Designing a nanobody against a Roadblock/LAMTOR2 domain protein

A tyrosine stands on a helix at this binding site, in the company of a leucine, an isoleucine and several acidic side chains. The target is a Roadblock/LAMTOR2 domain-containing protein from Actinomycetota, possibly just one domain of it.

Target sequence: MYESAEKAFKEMLDISTDIDKAILYAGETVVTSNFPESLNAAMIAKGQQLAAMGDARAADMKSAPLTQLVVDAGCAGMVFFAREPKADGLAVLATGKKDSRIGLVFYDMKTCMRDAQEVEEEAEAEA

Starting nanobody: QVQLQESGGGLEQAGDSLRLSCAASGLTDKRDAIGWFRQAPGKEREFVAYIRIVSGRTYYTNSVKGRFTISRDNAKNTVYLQMNSLKPEDTAVYYCARSPNFENLRNEEEYDYWGQGTQVTVSS

The predicted pose of the binder on its target:
Amino acid sequence: MYESAEKAFKEMLDISTDIDKAILYAGETVVTSNFPESLNAAMIAKGQQLAAMGDARAADMKSAPLTQLVVDAGCAGMVFFAREPKADGLAVLATGKKDSRIGLVFYDMKTCMRDAQEVEEEAEAEA
Amino acid sequence: QVQLQESGGGLEQAGDSLRLSCAASGLTDKRDAIGWFRQAPGKEREFVAYIRIVSGRTYYTNSVKGRFTISRDNAKNTVYLQMNSLKPEDTAVYYCARSPNFENLRNEEEYDYWGQGTQVTVSS
């Protein structure tokens, strides 16, 4: 389970070159991260705060809960948040460059979360 | 522009092995994937296996798991399908194809460039 998620996370970082730091978490549990370990709890808390703000705005618009959010801080770069709509609190919070390709970053984060949930055995895939 | 050409097909006996090659040029996207499909006479084309070019992550249809292995040599821009323990049911024209993304890679509609195909025949 975590081994598959760590592999997916590493692939995301290799492919999505706009991402600097990211954390994959489930609820309040760190699955894997390239933030300094001392920051992981704070990053999860920030991701949960972003989700709650987005959910409130989505509810105001009679829409489904938030799945993706980007904070564009200009020269300081960007913060990306995405969560798996069907997974129990599975989400990614990431930081990226000021000129990040937003659509591609979200695509890569979504791919990471999907691959992290893959229950099919690697032995069958690698055979 | 993406170009794909299969090779390595032939006549084999059941239980033998055969390696197909897919020479692929123009793969410039980190999200490129190559899939192998096959079409037996009178049947619809079906998914066999795919590989994500950069990561090397693979997936196989159930009927070939444990017998077929897909791999790549990026230095030669070539994807291989190693087919071991061949069965008469593996007889088909084999196609390689490219997808520009990772969505629904078992679905042939996700592939935008196709090779011409190579015949594999497995006799009893």

The structures and binding effects described here are plausible, but all are computed and none is measured. Numbering runs sequentially along each chain and follows no antibody scheme. Each candidate makes swaps in the binder and is compared with the reference, the best design so far.

At the start, binder Arg31 in CDR1 lies against target Ile15, Leu104 and Tyr107 and forms a salt bridge with Asp108. In CDR2, Arg52 and Arg57 reach target acids, while Phe102 and Glu103 of CDR3 both meet target Tyr107.

What follows from swapping Arg52 to Ser, Arg57 to Val and Thr58 to Asn in CDR2?

Prediction: The set is expected to be harmful. In the reference, both arginines pair with target Asp115, Arg57 also pairs with target Glu118, and Thr58 has no steady partner. The candidate cannot be placed reliably on the target. Losing positive charge opposite these acids is a likely cause, though no single swap is isolated.

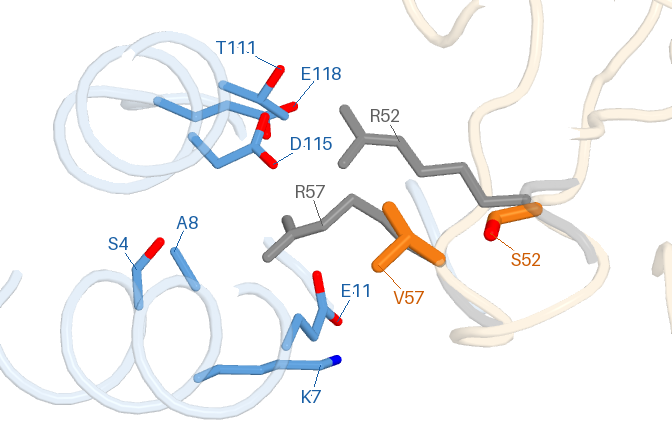
Arg57 to Val and Arg52 to Ser, overlaid on the earlier pose near target Glu11, Asp115 and Glu118, with old side chains gray, new ones orange and target residues blue. Each close-up shows one of several predicted models, with close polar atoms joined by dashes; a bond that most other predictions lack is treated as absent in the text.

How does Phe102 to Trp fare in CDR3?

Prediction: Computed affinity falls. Phe102 rests on target Ile15 and Thr111, and its backbone hydrogen-bonds to target Tyr107. With tryptophan no dependable binding arrangement emerges, which suggests that the double ring is too bulky for this spot.

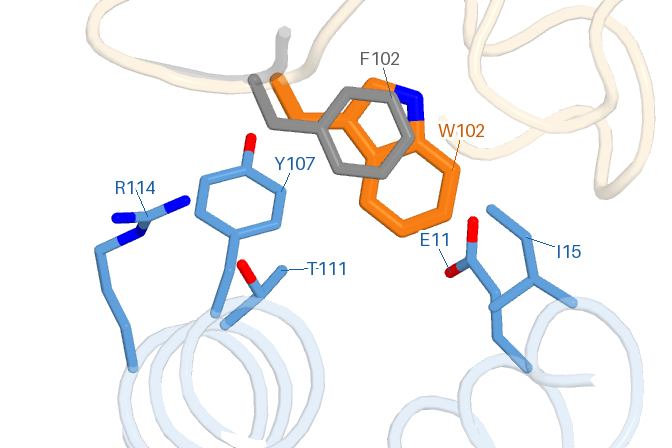
Phe102 to Trp beside target Ile15, Tyr107 and Thr111.

What about Ser55 to Glu, Tyr59 to Leu and Asn101 to Phe together?

Prediction: This trio is predicted to be harmful. Originally Ser55 touches target Glu11, Tyr59 lies against target Glu120, and Asn101 only grazes target Tyr107. The new contacts are uncertain. A glutamate beside target Glu11 could be repelled, but either companion swap may also contribute.

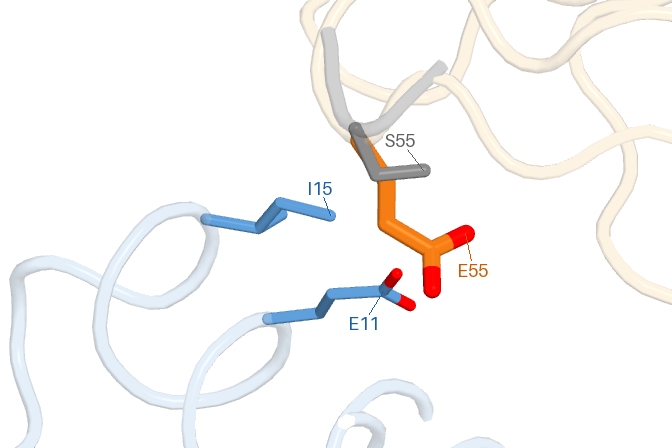
Ser55 to Glu, overlaid on the earlier pose near target Glu11 and Ile15.

Which way does the design move with Ser55 to Lys and Glu103 to Tyr?

Prediction: Modelled affinity falls. Ser55 adjoins target Glu11, while Glu103 leans on target Tyr107 and forms a salt bridge with target Arg114. Lysine might seem suited to its acidic neighbor, but tyrosine cannot keep the salt bridge. With no trustworthy model of this complex, the two effects cannot be separated.

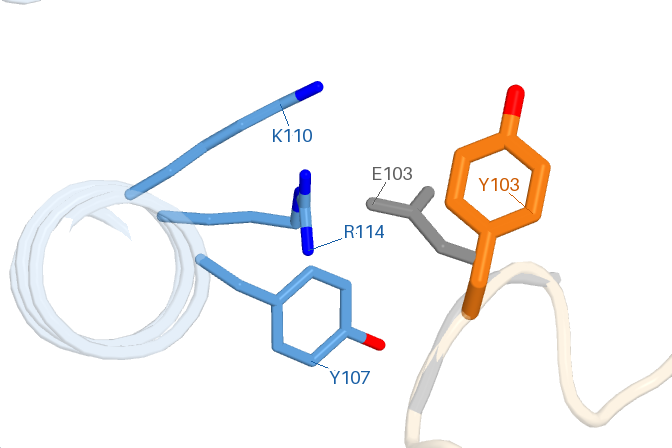
Glu103 to Tyr, overlaid on the earlier pose near target Tyr107, Lys110 and Arg114.

What is the effect of Tyr59 to Phe, Asn101 to Thr and Phe102 to Trp?

Prediction: These swaps are predicted to be harmful. They alter the residues that meet target Glu120, Tyr107, Ile15 and Thr111, and leave the binder's position unresolved. Tryptophan is a reasonable suspect, since it also sets the design back on its own.

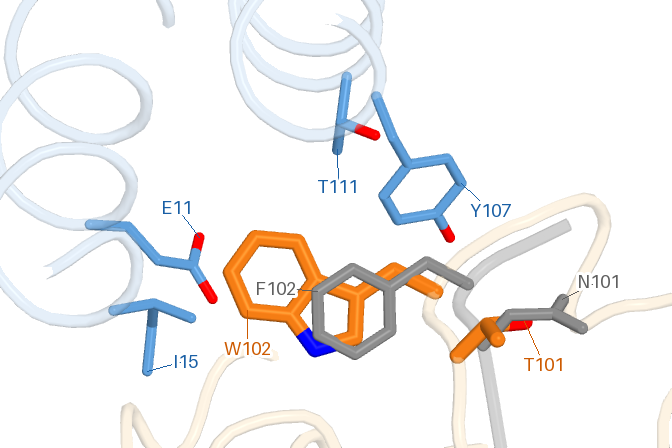
Phe102 to Trp and Asn101 to Thr near target Ile15, Tyr107 and Thr111.

How does a candidate with Arg31 to Asp, Thr58 to Val and Tyr59 to Leu compare?

Prediction: Its computed affinity falls. Arg31 pairs with target Asp108 in the reference, so aspartate would put like charges side by side. Thr58 has no steady contact to lose, but Tyr59 touches target Glu120. Repulsion is only an inference, because the candidate finds no convincing placement.

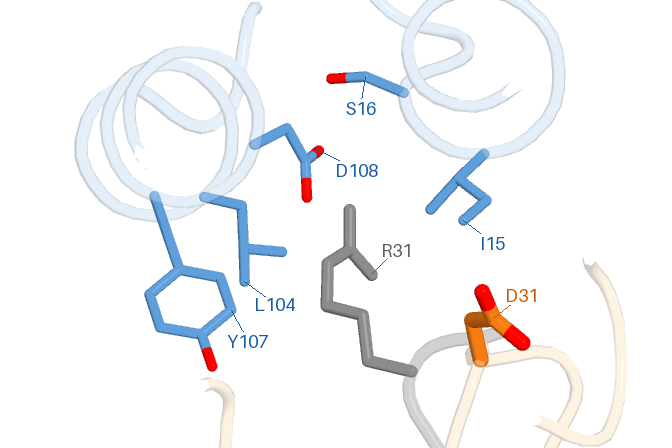
Arg31 to Asp, overlaid on the earlier pose near target Ile15, Leu104, Tyr107 and Asp108.

What happens with Tyr59 to Lys and Phe102 to Tyr?

Prediction: The pair is predicted to be helpful, and this candidate becomes the reference. The binder shifts, and position 59 trades its contact with target Glu120 for salt bridges to target Glu118 and Glu122. Tyr102 keeps the phenylalanine's contacts, adds packing against target Glu11 and Tyr107, and hydrogen-bonds to target Asp108. A positive charge and a hydroxyl both plausibly suit this acidic surface, so neither swap takes sole credit.

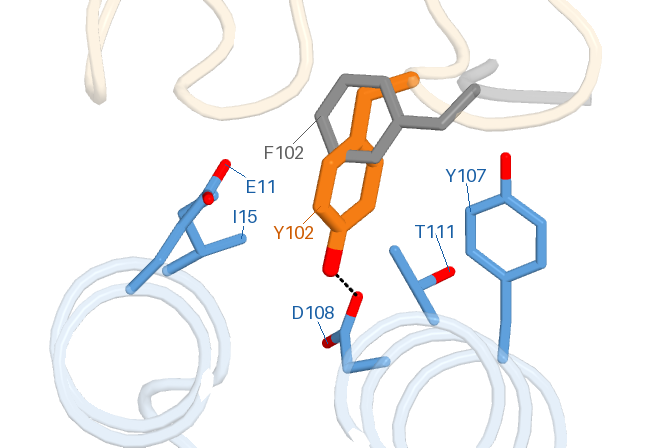
Phe102 to Tyr among target Glu11, Ile15, Tyr107, Asp108 and Thr111.

What does Asn101 to Phe do by itself?

Prediction: Modelled affinity rises, and Phe101 joins the reference. Where asparagine only brushes target Tyr107, phenylalanine packs against it, probably offering the ring a broader nonpolar partner. The earlier setback involving this swap may reflect its companions or the different design it entered.

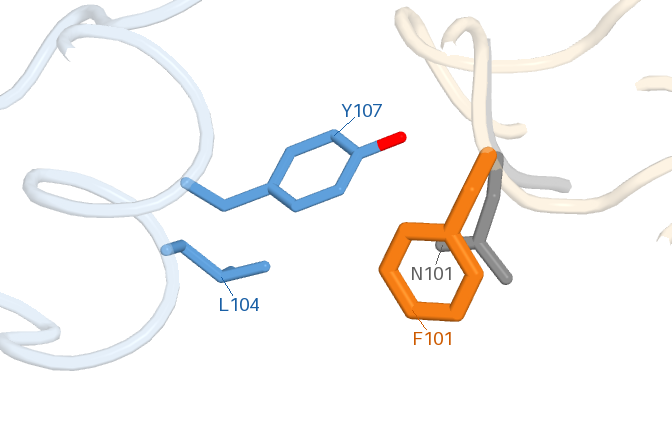
Asn101 to Phe beside target Leu104 and Tyr107.

How does the binder respond to Arg57 to Pro?

Prediction: Computed affinity falls sharply. In the current reference, Arg57 forms a salt bridge with target Glu11 and rests against target Asp115. The proline version has no reliable bound position. Proline both removes the charge and constrains the backbone, and either could upset CDR2.

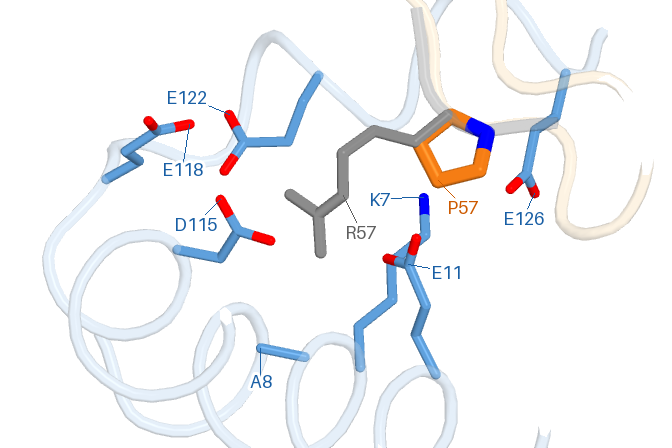
Arg57 to Pro, overlaid on the earlier pose near target Lys7, Glu11, Asp115 and Glu118.

What comes of Arg57 to Ile, Lys59 to Tyr and Phe101 to Asn?

Prediction: The combination is predicted to be very harmful. It removes the charges that link Arg57 to target Glu11 and Lys59 to target Glu118, along with the Phe101 ring on target Tyr107. No clear complex results, and the large drop may reflect several losses at once.

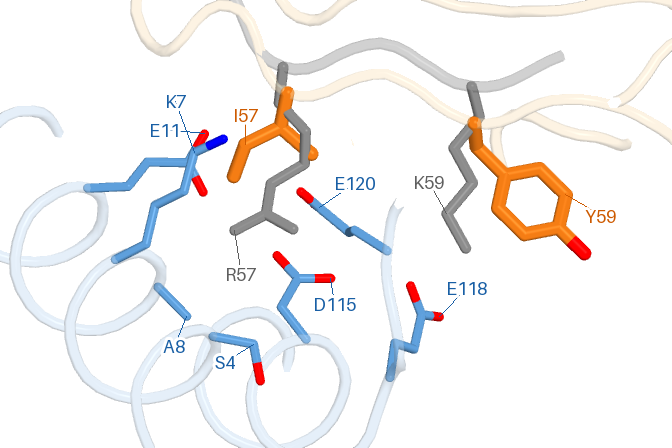
Arg57 to Ile and Lys59 to Tyr near target Glu11, Asp115, Glu118 and Glu120.

Where do Ile53 to Trp, Ser99 to Lys and Asn107 to Gln take the design?

Prediction: Expected affinity rises, and all three enter the reference. None of these binder positions holds a steady target contact before or after, but the binder shifts. Arg31 gains packing on target Tyr107 and Phe101 on target Leu104, while Arg57 comes near the like-charged target Lys7. Arg52 loses a salt bridge and Ser55 a hydrogen bond, both to target Glu11, and Lys59 loses its bridge to target Glu118. The swaps may act through loop shape, but this mixed exchange does not clearly explain the gain.

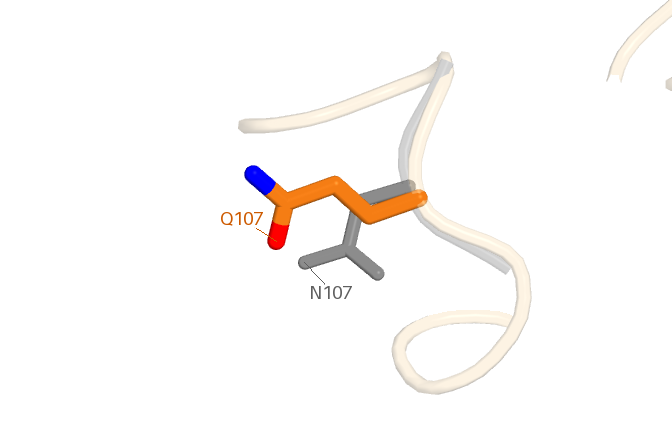
Binder Asn107 to Gln, with the old binder overlaid on the new pose and no target residue near enough to draw.

What results from Arg31 to Ile with Tyr102 to Asn?

Prediction: Modelled affinity falls steeply. Arg31 spans target Ile15, Leu104 and Tyr107 and pairs with Asp108, while Tyr102 covers target Tyr107 and Thr111. Isoleucine lacks the charge and asparagine the ring, which may be why no credible binding arrangement appears.

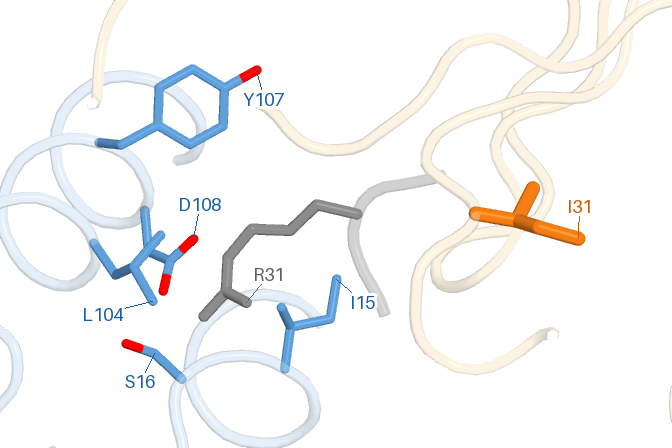
Arg31 to Ile, overlaid on the earlier pose near target Ile15, Leu104, Tyr107 and Asp108.

How does Phe101 to Met compare with the reference?

Prediction: It is expected to be harmful. Phenylalanine touches both Leu104 and Tyr107 of the target, whereas methionine keeps only Tyr107. A flexible chain seems to cover this patch less well than a flat ring.

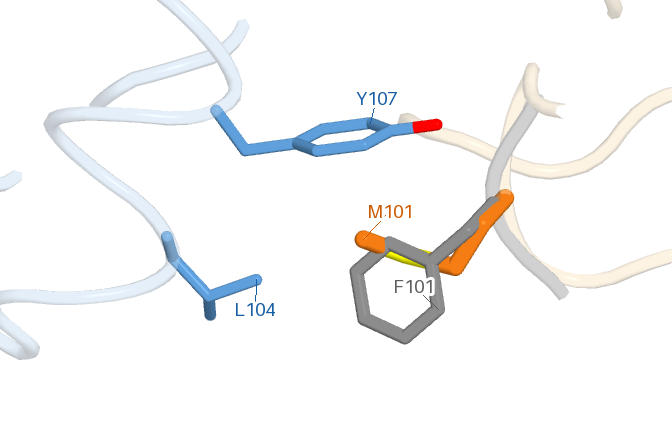
Phe101 to Met beside target Leu104 and Tyr107.

And what of Phe101 to Tyr?

Prediction: Computed affinity falls. The new ring still meets target Leu104 and Tyr107, but neighboring binder Tyr102 loses its packing on Tyr107. Binder Arg57 also moves clear of target Lys7, apparently without making up the difference. The added hydroxyl may disturb how the adjacent rings sit.

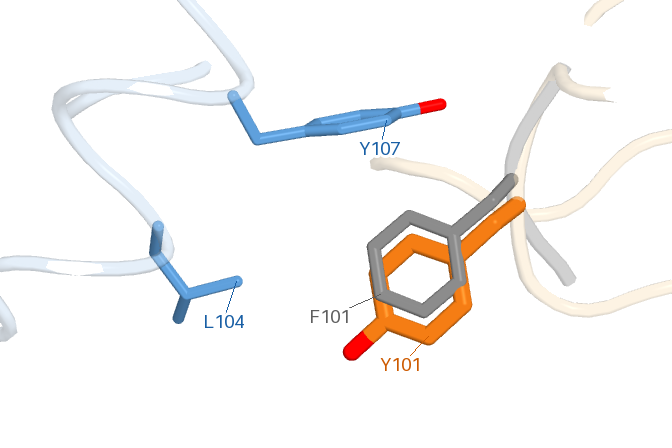
Phe101 to Tyr beside target Leu104 and Tyr107.

What do Arg31 to Lys, Phe101 to Leu and Tyr102 to Thr do together?

Prediction: They are expected to be strongly harmful. All three original side chains lie against target Tyr107, and the candidate's placement is uncertain. Lysine keeps the charge that faces target Asp108, but perhaps charge alone cannot replace arginine's flat end group and the two aromatic rings.

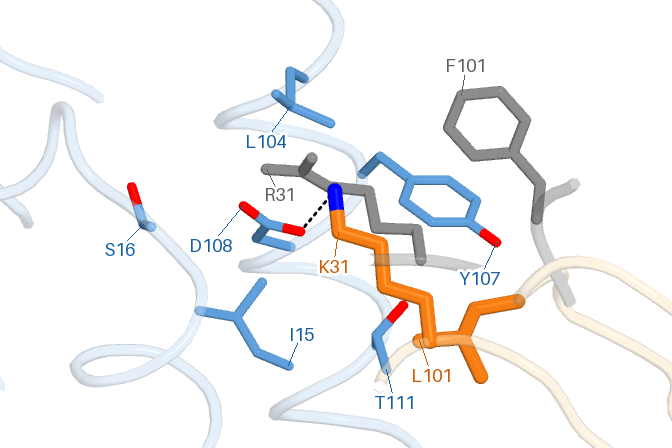
Arg31 to Lys and Phe101 to Leu near target Ile15, Leu104, Tyr107 and Asp108.

How does Arg31 to Gln with Tyr102 to Val turn out?

Prediction: Expected affinity falls a long way. Glutamine cannot form the salt bridge to target Asp108, and valine offers less surface than tyrosine to target Tyr107 and Thr111. Either could be responsible, and the new contacts cannot be established.

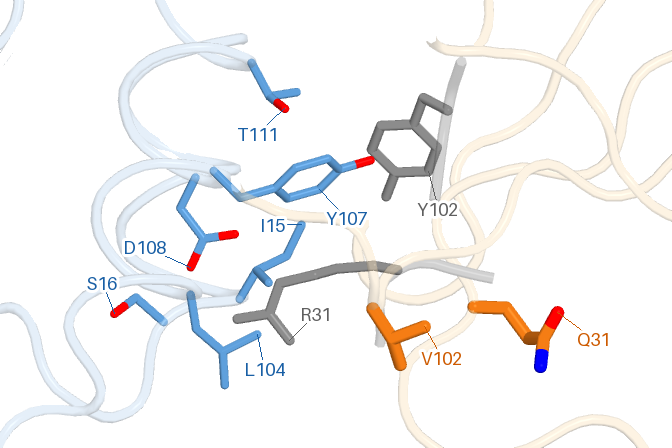
Arg31 to Gln and Tyr102 to Val near target Ile15, Tyr107, Asp108 and Thr111.

What is the outcome of Arg31 to Lys, Tyr102 to Lys and Arg106 to Gly?

Prediction: This set is predicted to be very harmful. The binder has no well-defined position afterward. Its Arg106 only skims target Glu122 in the reference, so disturbed packing of positions 31 and 102 around target Tyr107 seems the likelier cause, although glycine could also loosen CDR3.

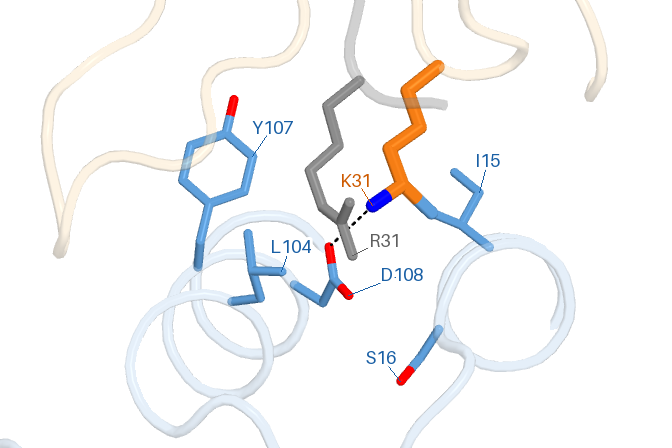
Arg31 to Lys near target Ile15, Leu104, Tyr107 and Asp108.

The best design overall carries Ile53 to Trp, Tyr59 to Lys, Ser99 to Lys, Asn101 to Phe, Phe102 to Tyr and Asn107 to Gln. It is predicted to be far better than the start, with moderate confidence in its modelled interface.

Final nanobody: QVQLQESGGGLEQAGDSLRLSCAASGLTDKRDAIGWFRQAPGKEREFVAYIRWVSGRTKYTNSVKGRFTISRDNAKNTVYLQMNSLKPEDTAVYYCARKPFYENLRQEEEYDYWGQGTQVTVSS

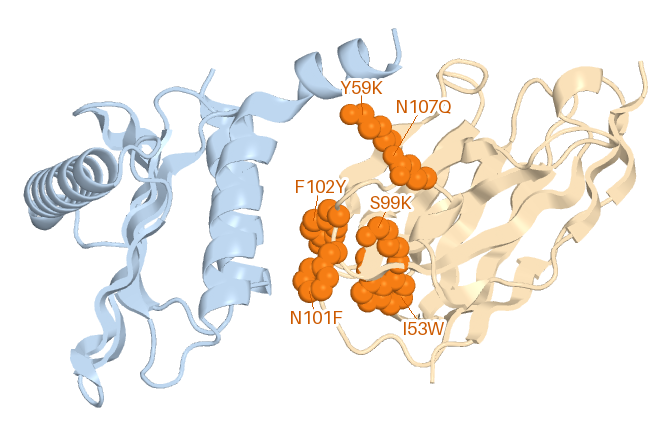
The whole final complex, with the target pale blue, the binder pale orange and side chains that differ from the start shown as orange spheres.

The predictions favor a binder that surrounds target Tyr107 and the nearby Ile15, Leu104 and Thr111. Phenylalanine at binder position 101 has the clearest support, outdoing asparagine, methionine and tyrosine in single swaps. Beside it, the favored residues are tyrosine at 102 and arginine at 31, which also pairs with target Asp108, though neither is tested alone. Binder Glu103 adds packing on target Tyr107 and a salt bridge to Lys110, while binder Lys30 and Val54 cover target Ile15.

Across the target's acidic stretch, the predictions favor positive side chains in CDR2: Arg52 at Asp115, Arg57 at Glu11 and Asp115, and Lys59 against Glu122. Binder Trp53, Lys99 and Gln107 are favored as a group, despite making no steady contact. The predictions argue against tryptophan at 102, proline at 57, and combinations that strip the arginines, remove the CDR3 rings or set an acid opposite target Glu11 or Asp108.